# Fitting a nanobody to an arsenate reductase like protein

This site on an arsenate reductase like protein poses a problem of mixed chemistry. Its helices and loops set greasy side chains and an aromatic ring among hydroxyls, amides and charges. A binder has to cover the nonpolar patches while giving the polar groups partners in place of the water they lose.

Target: MGVISTNKREIKLFYNAETSVGMQTLAYLKASKKKILDVDLSKTKVTGTQWTELAKRLEKPIKELINIEHPDFMKEYGKTHDLHGDEDWLKVLVNNPKVVTQPILVNGDKVIQIDTPSRVMSFLEEEEDQN

Starting nanobody: QVQLVESGGGLVQAGGSLRLSCAASGSISDLEHVGWYRQAPGKQRELVAVIDNLGLTAYADSVEGRSTISSDNAKNTVYLQLSSLKPEDTAVYYCNAVRRQRDPNAPSESYWGQGTQVTVSS

Here is the predicted structure of the unmutated complex.
């Protein structure tokens, strides 16, 4: 059972190094001087169990973690994709994690998507204050 | 549409300095992050530095202490000052801008310039 840890202050970032948002997010996180476990989705696959847990903790369906306009997605599935249900969408991420919509940050119990790279600095400070 | 034009590249001796410029035009009011990347032949493109619309910066380890990113909002231009240049800094340098994300389920919109060559001789 691939469970994402909830009781450690180790920060995990799932990101695609081929994207500007991913690399910028990583750069800002490193500037925070905290321990970062960075998972480069362009080189590392994530299990279906891990994706399912990330989606559950984000309170989003698997489908909403996928960038259907990504060149790799369009190449494999096209505009008229025939994907149905969570199992099909999960296979997309398992087979090609690069098509994820945004970086995903895990800090203890909290999992968020990163839409604003520089704002991770403020997020980490707020989490420390609220314990 | 966003257009990014890099300039300031060229040939420089090791130990020297260059200032690269990235001039932005078009629908630029909601660009939130501007970054400099570089790509040497046969290597992956790598981030060098990034600045946001509030002036917060971050740098890659490979250039920390030898580079400064800054912005001049009146000129819609972001600068990358490189100093203490080494032959391994030789690459095409690209400017990248990222638009403010409004819909967390949509892909981020980003734009690239055509690049400017920096060559550092030993």
């Amino acid at each position: 059972m691939g469970v994402i840890s909830t009781n450690k202050r180790e920060i995990k970032l799932f990101y695609n190094a081929e994207t500007s948002v991913g690399m910028q997010t990583l750069a800002y996180l490193k500037a925070s001087k905290k321990k970062i476990l960075d998972v480069d989705l362009s080189k590392t696959k994530v299990t279906g169990t891990q994706w399912t847990e990330l989606a559950k903790r984000l309170e989003k369906p698997i489908k909403e973690l996928i960038n259907i306009e990504h060149p790799d997605f369009m190449k494999e599935y096209g505009k008229t994709h025939d994907l149905h249900g969570d199992e099909d969408w999960l296979k997309v991420l398992v087979n090609n994690p690069k098509v994820v919509t945004q970086p995903i940050l895990v800090n203890g119990d909290k999992v968020i998507q990163i839409d604003t790279p520089s704002r991770v600095m403020s997020f980490l400070e707020e989490e420390e204050d609220q314990n | 549409q966003v257009q990014l034009v890099e300039s300031g590249g060229g040939l420089v001796q090791a130990g020297g300095s260059l200032r690269l410029s990235c001039a932005a035009s078009g629908s630029i009011s909601d660009l939130e992050h501007v970054g400099w990347y570089r790509q040497a032949p046969g290597k992956q493109r790598e981030l060098v530095a990034v600045i946001d619309n509030l002036g917060l910066t971050a740098y890659a380890d490979s250039v920390e202490g030898r580079s400064t990113i800054s912005s001049d909002n009146a000129k819609n231009t972001v600068y990358l000052q490189l100093s203490s240049l080494k032959p391994e800094d030789t690459a095409v340098y690209y400017c990248n801008a990222v638009r403010r994300q409004r819909d967390p389920n949509a892909p981020s919109e980003s734009y690239w310039g055509q690049g400017t060559q920096v060559t550092v001789s030993s």

Nothing here is measured at the bench: structures and binding outcomes alike are computed. Residues are numbered sequentially along each chain, with no antibody numbering scheme.

At the start, the binder's H33 lies against target Y28, T116, P117 and S118, and both H33 and binder D52 hydrogen bond to S118. Framework residues cover target M23, while CDR3, the third binding loop, reaches target K60, N67 and Q102. Each candidate makes replacements in the best design so far, the parent sequence.

1. Probably, D52I/T57I leaves the binder holding the target far less tightly, according to the prediction. In CDR2, D52 hydrogen bonds to target S118, while T57 only grazes target Y28. Isoleucine's side chain cannot make that bond, a plausible cause, but the variant has no reliable bound structure and the two replacements are not separated.

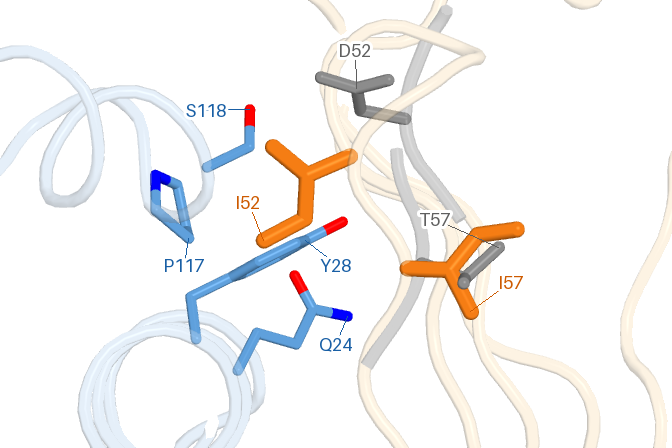
D52I/T57I overlaid on the parent's pose near target Y28 and S118, with old side chains gray, new ones orange and target residues blue. Throughout, dashed lines are the polar contacts of just the one model drawn; some don't hold up in repeat predictions, and the text doesn't count them.

2. My guess from the modelling is that A58E/V98T/D103E greatly weakens binding. A58 rests on target A27 and Y28, V98 skims the target, and D103 makes no lasting contact. No convincing complex emerges. A larger, charged side chain may suit the nonpolar surface opposite position 58 poorly, although any of the three could contribute.

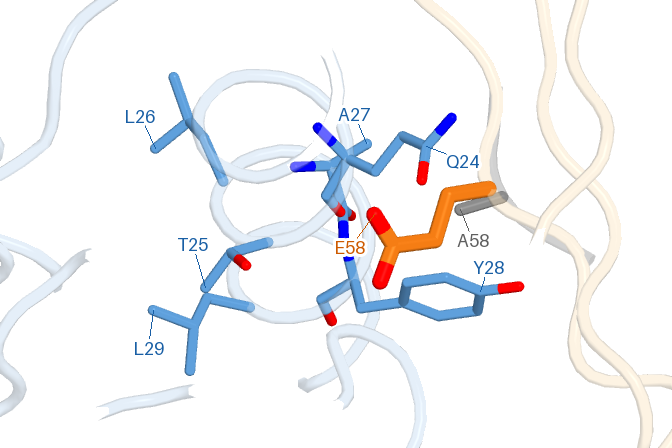
A58E overlaid on the parent's pose beside target A27 and Y28.

3. What A106P does to predicted binding is essentially nothing. The CDR3 alanine brushes target Q102, whereas proline settles against target E69. Binder S110 gains a hydrogen bond to target S20, but binder N105 loses one to target K60. These changes may cancel, and the parent sequence stays.

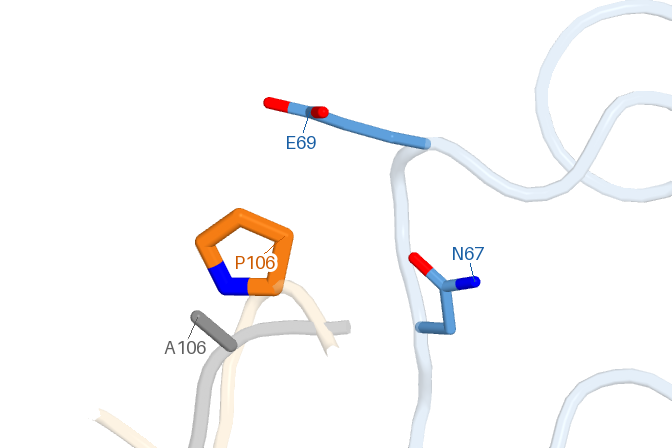
A106P with target N67 and E69.

4. Predicted affinity after S29F/D52T/S108T: sharply reduced. S29 has no steady partner and S108 only skims target V21, so the bond from D52 to target S118 is the clearest thing at risk. Branched, neutral threonine may fail to reproduce it, but with three replacements and no dependable structure, that remains a suspicion.

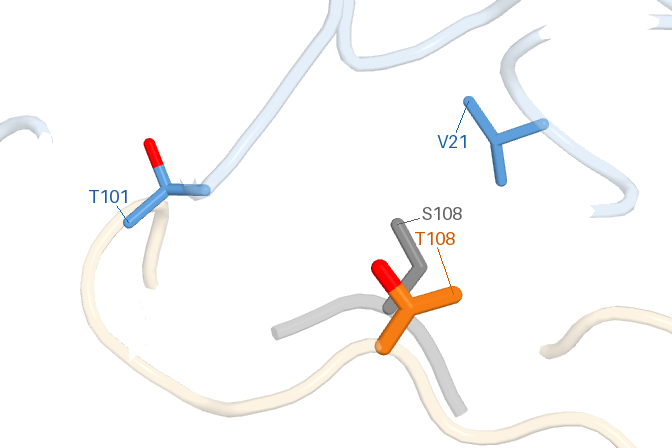
S108T overlaid on the parent's pose near target V21 and T101.

5. Relative to the parent sequence, H33W is predicted to weaken the association severely. This CDR1 histidine fits between target Y28 and the stretch from T116 to S118, hydrogen bonding to both the backbone and side chain of S118. With tryptophan, the binder cannot be placed confidently. Its double ring is probably too bulky and cannot copy histidine's bonding pattern.

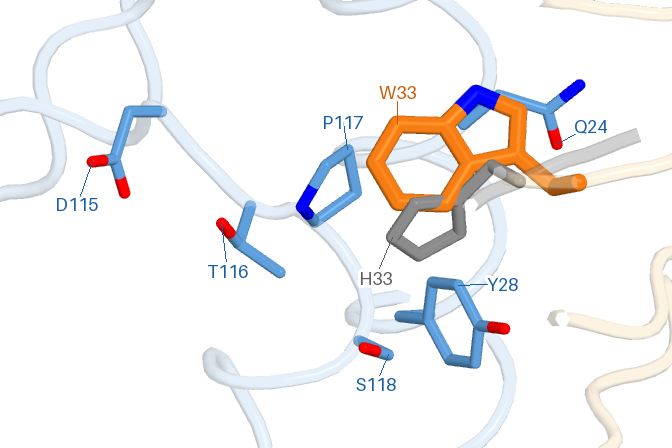
H33W among target Y28, T116, P117 and S118.

6. Here is the call for I51A/D52E/L56M: predicted binding is far down. I51 has marginal contact with target Y28, while L56 leans on that tyrosine and bonds to it through its own backbone. The new contacts are uncertain. Glutamate keeps the charge at position 52 but reaches farther, which might misalign it with target S118, though its companions could also be responsible.

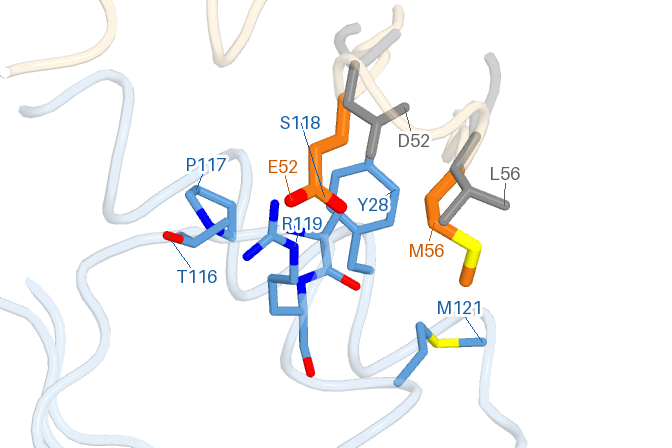
D52E/L56M overlaid on the parent's pose near target Y28, S118 and R119.

7. L56K/S108T probably leaves the binder holding the target more tightly, the model indicates. K56 keeps the backbone hydrogen bond to target Y28 while its packing shifts from Y28 to target S118. Lysine's long carbon chain and polar tip may suit this mixed surface. T108 lightly touches target Q102 as well as V21, and binder P107 gains contact with target E69. The credit belongs to the pair, and both enter the parent sequence.

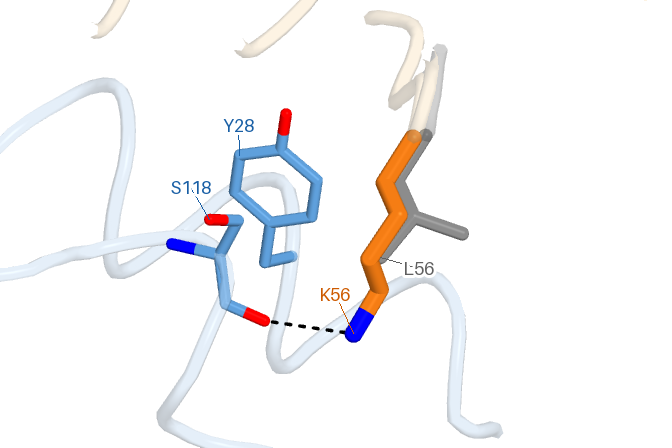
L56K with target Y28 and S118.

8. My guess is that D52I weakens binding a great deal, as computed. Tested alone, it is enough to leave the binder without a credible bound arrangement. The likely reason is that a branched hydrocarbon now crowds the hydroxyl of target S118, where aspartate offers a hydrogen bond.

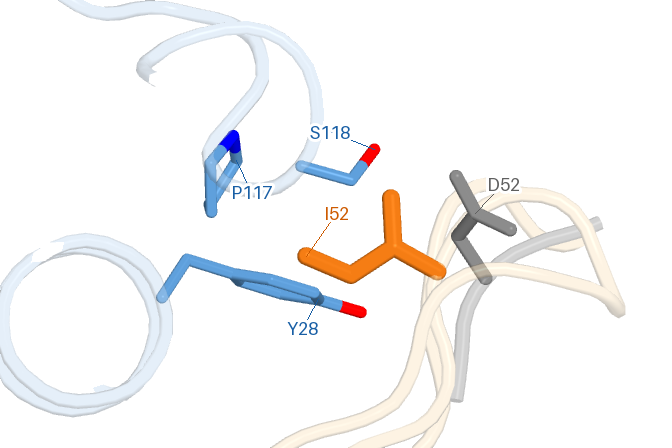
D52I overlaid on the parent's pose near target Y28, P117 and S118.

9. What H33N does to predicted binding is reduce it steeply. Asparagine keeps only the contact with target P117, giving up Y28, T116 and the hydrogen bonds to S118. Binder D52 gains a backbone bond to target Y28, while binder P107 loses target E69. Being polar is apparently not enough to stand in for histidine.

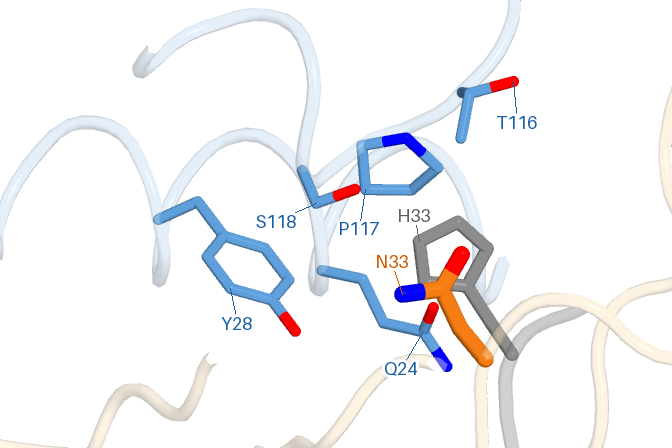
H33N among target Y28, T116, P117 and S118.

10. Expected affinity after V98M: improved. Valine at this CDR3 position scarcely reaches target S20 and Q24, but methionine lies against target S20, V21 and P117. Its longer, flexible, nonpolar side chain seems to fill space that valine leaves open. M98 joins the parent sequence.

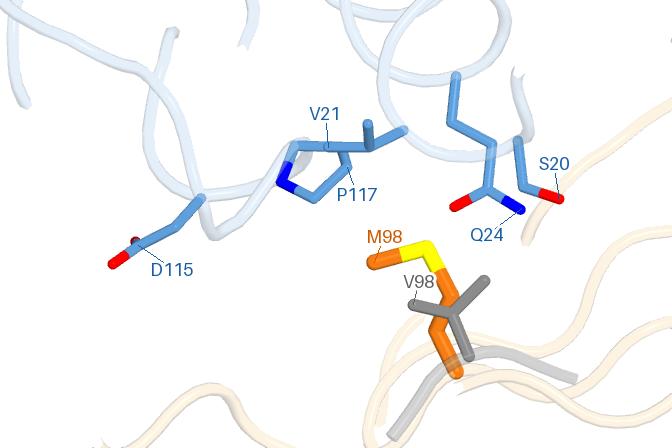
V98M with target S20, V21 and P117.

11. Against this parent sequence, T57H/A58Y/T108G greatly weakens the modelled association. T57 is peripheral, but A58 sits directly on target A27 and Y28, and T108 now hydrogen bonds to target Q102. Tyrosine may overfill alanine's space, while glycine removes a hydroxyl and may loosen CDR3. No trustworthy structure is available to decide between these ideas.

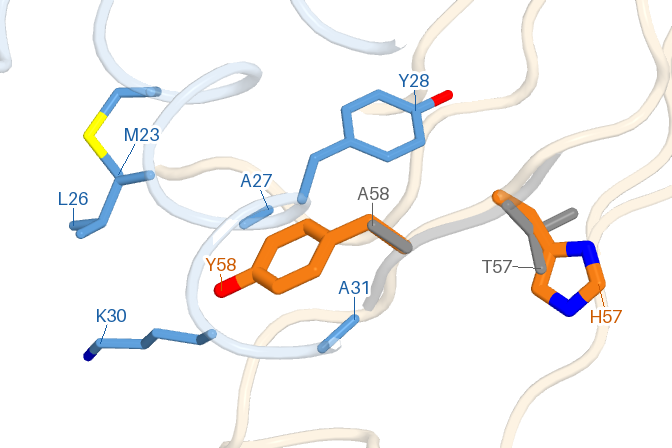
T57H/A58Y overlaid on the parent's pose near target A27, Y28 and A31.

12. The call for N96Y/N105E is that computed binding falls a long way. N96 only brushes target S20 and Q24 in the parent sequence, and N105 hydrogen bonds to target K60. Glutamate could in principle pair with that lysine, yet no well-defined complex appears. Tyrosine's bulk or repulsion from target E64 might be to blame.

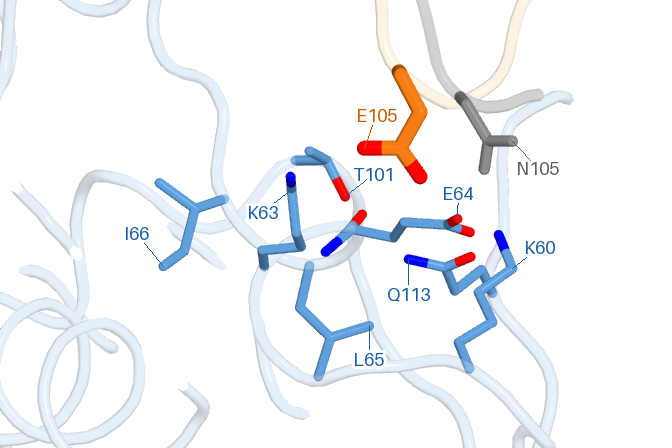
N105E overlaid on the parent's pose near target K60, K63 and E64.

13. Probably, M98V/N105D leaves the binder attached much less tightly, going by the prediction. Valine trades methionine's packing for glancing contacts, undoing the gain of candidate 10. D105 turns the hydrogen bond with target K60 into a salt bridge, but sits close to the like charge of target E64. Binder A106 also loses its backbone bond to target Q102. The neighbouring acid may well offset the bridge's benefit.

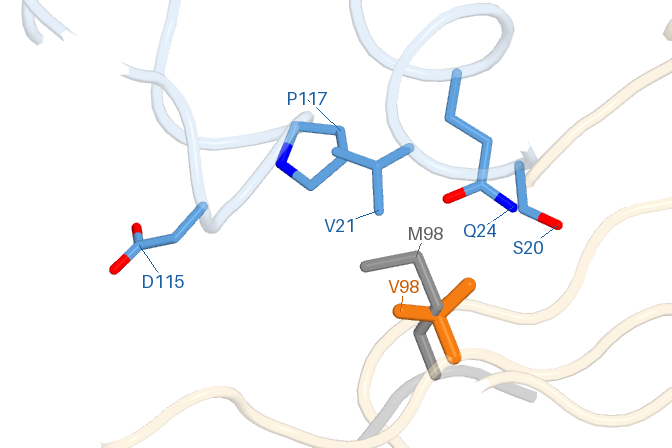
M98V with target S20, V21, Q24 and P117.

14. My reading of the prediction is that H33F/G35H weakens binding drastically. Phenylalanine keeps a ring at position 33 but cannot hydrogen bond to target S118. Histidine at 35 adds bulk where glycine just meets target Q24. Either could disrupt the fit, and the variant's placement is unresolved.

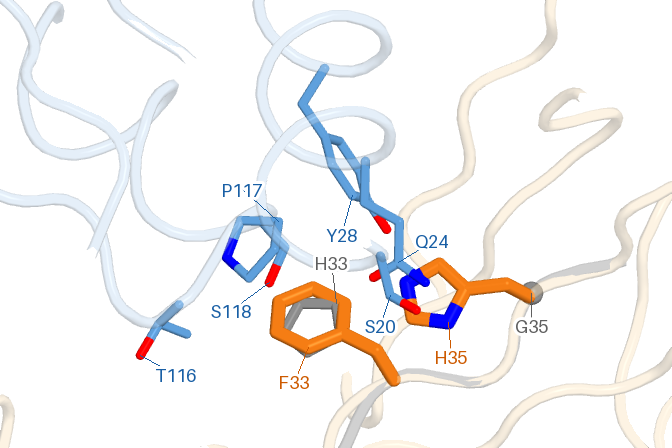
H33F/G35H overlaid on the parent's pose near target Q24, Y28 and S118.

15. What H33S/D52S/R100V does to predicted binding is improve it. S33 gives up histidine's contacts and hydrogen bonds to target Q24. S52 loses aspartate's bond and only grazes target Y28 and S118. Binder E32 steps in, resting on target T116 and bonding to S118. Position 100 has no stable contact before or after. The serines may make room for a different polar network, but no replacement is isolated, and all three are kept.

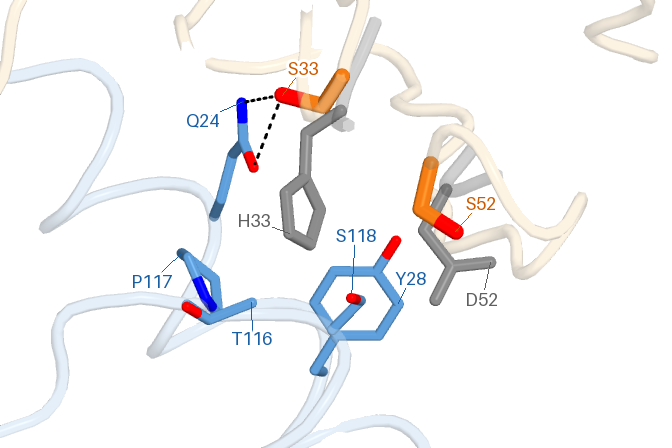
H33S/D52S with target Q24, Y28, T116 and S118.

The best design overall is candidate 15, which carries H33S/D52S/L56K/V98M/R100V/S108T and has a confidently modelled interface. It is predicted to bind far better than the starting nanobody.

Final sequence: QVQLVESGGGLVQAGGSLRLSCAASGSISDLESVGWYRQAPGKQRELVAVISNLGKTAYADSVEGRSTISSDNAKNTVYLQLSSLKPEDTAVYYCNAMRVQRDPNAPTESYWGQGTQVTVSS

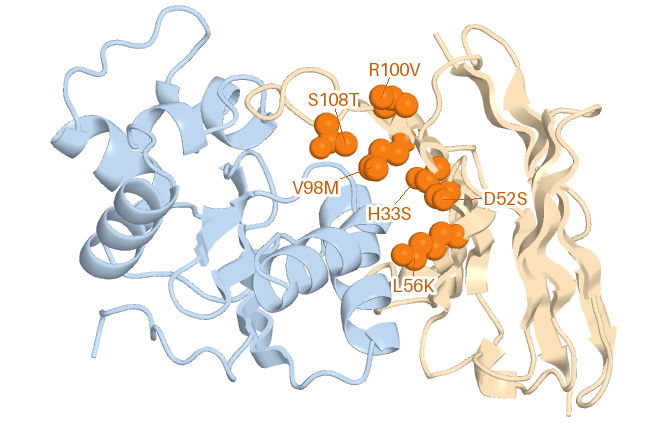
The whole final complex, with the target pale blue, the binder pale orange and side chains that differ from the start as orange spheres.

What does this target want? The predictions favor nonpolar cover for its helical surface: a long, flexible methionine at binder position 98 against target V21 and P117, with binder Y37 and L47 on target M23, and compact V50 and A58 on target Y28. Binder K56 and T108 are favored as a pair, ending up bonded to target Y28 and S118, and to target Q102, respectively. Neutral N105 suits target K60.

They also favor a hydrogen bonding partner for target S118. Binder H33 and D52 supply it in one arrangement, and E32 does in the other, alongside serines at 33 and 52. The modelled results argue against bulkier aromatics or a lone asparagine replacement at 33, and against isoleucine at 52. More tentatively, since these come only in combinations, they discourage threonine or glutamate at 52, large side chains at 35, 58 and 96, and an acid at 105 beside target E64.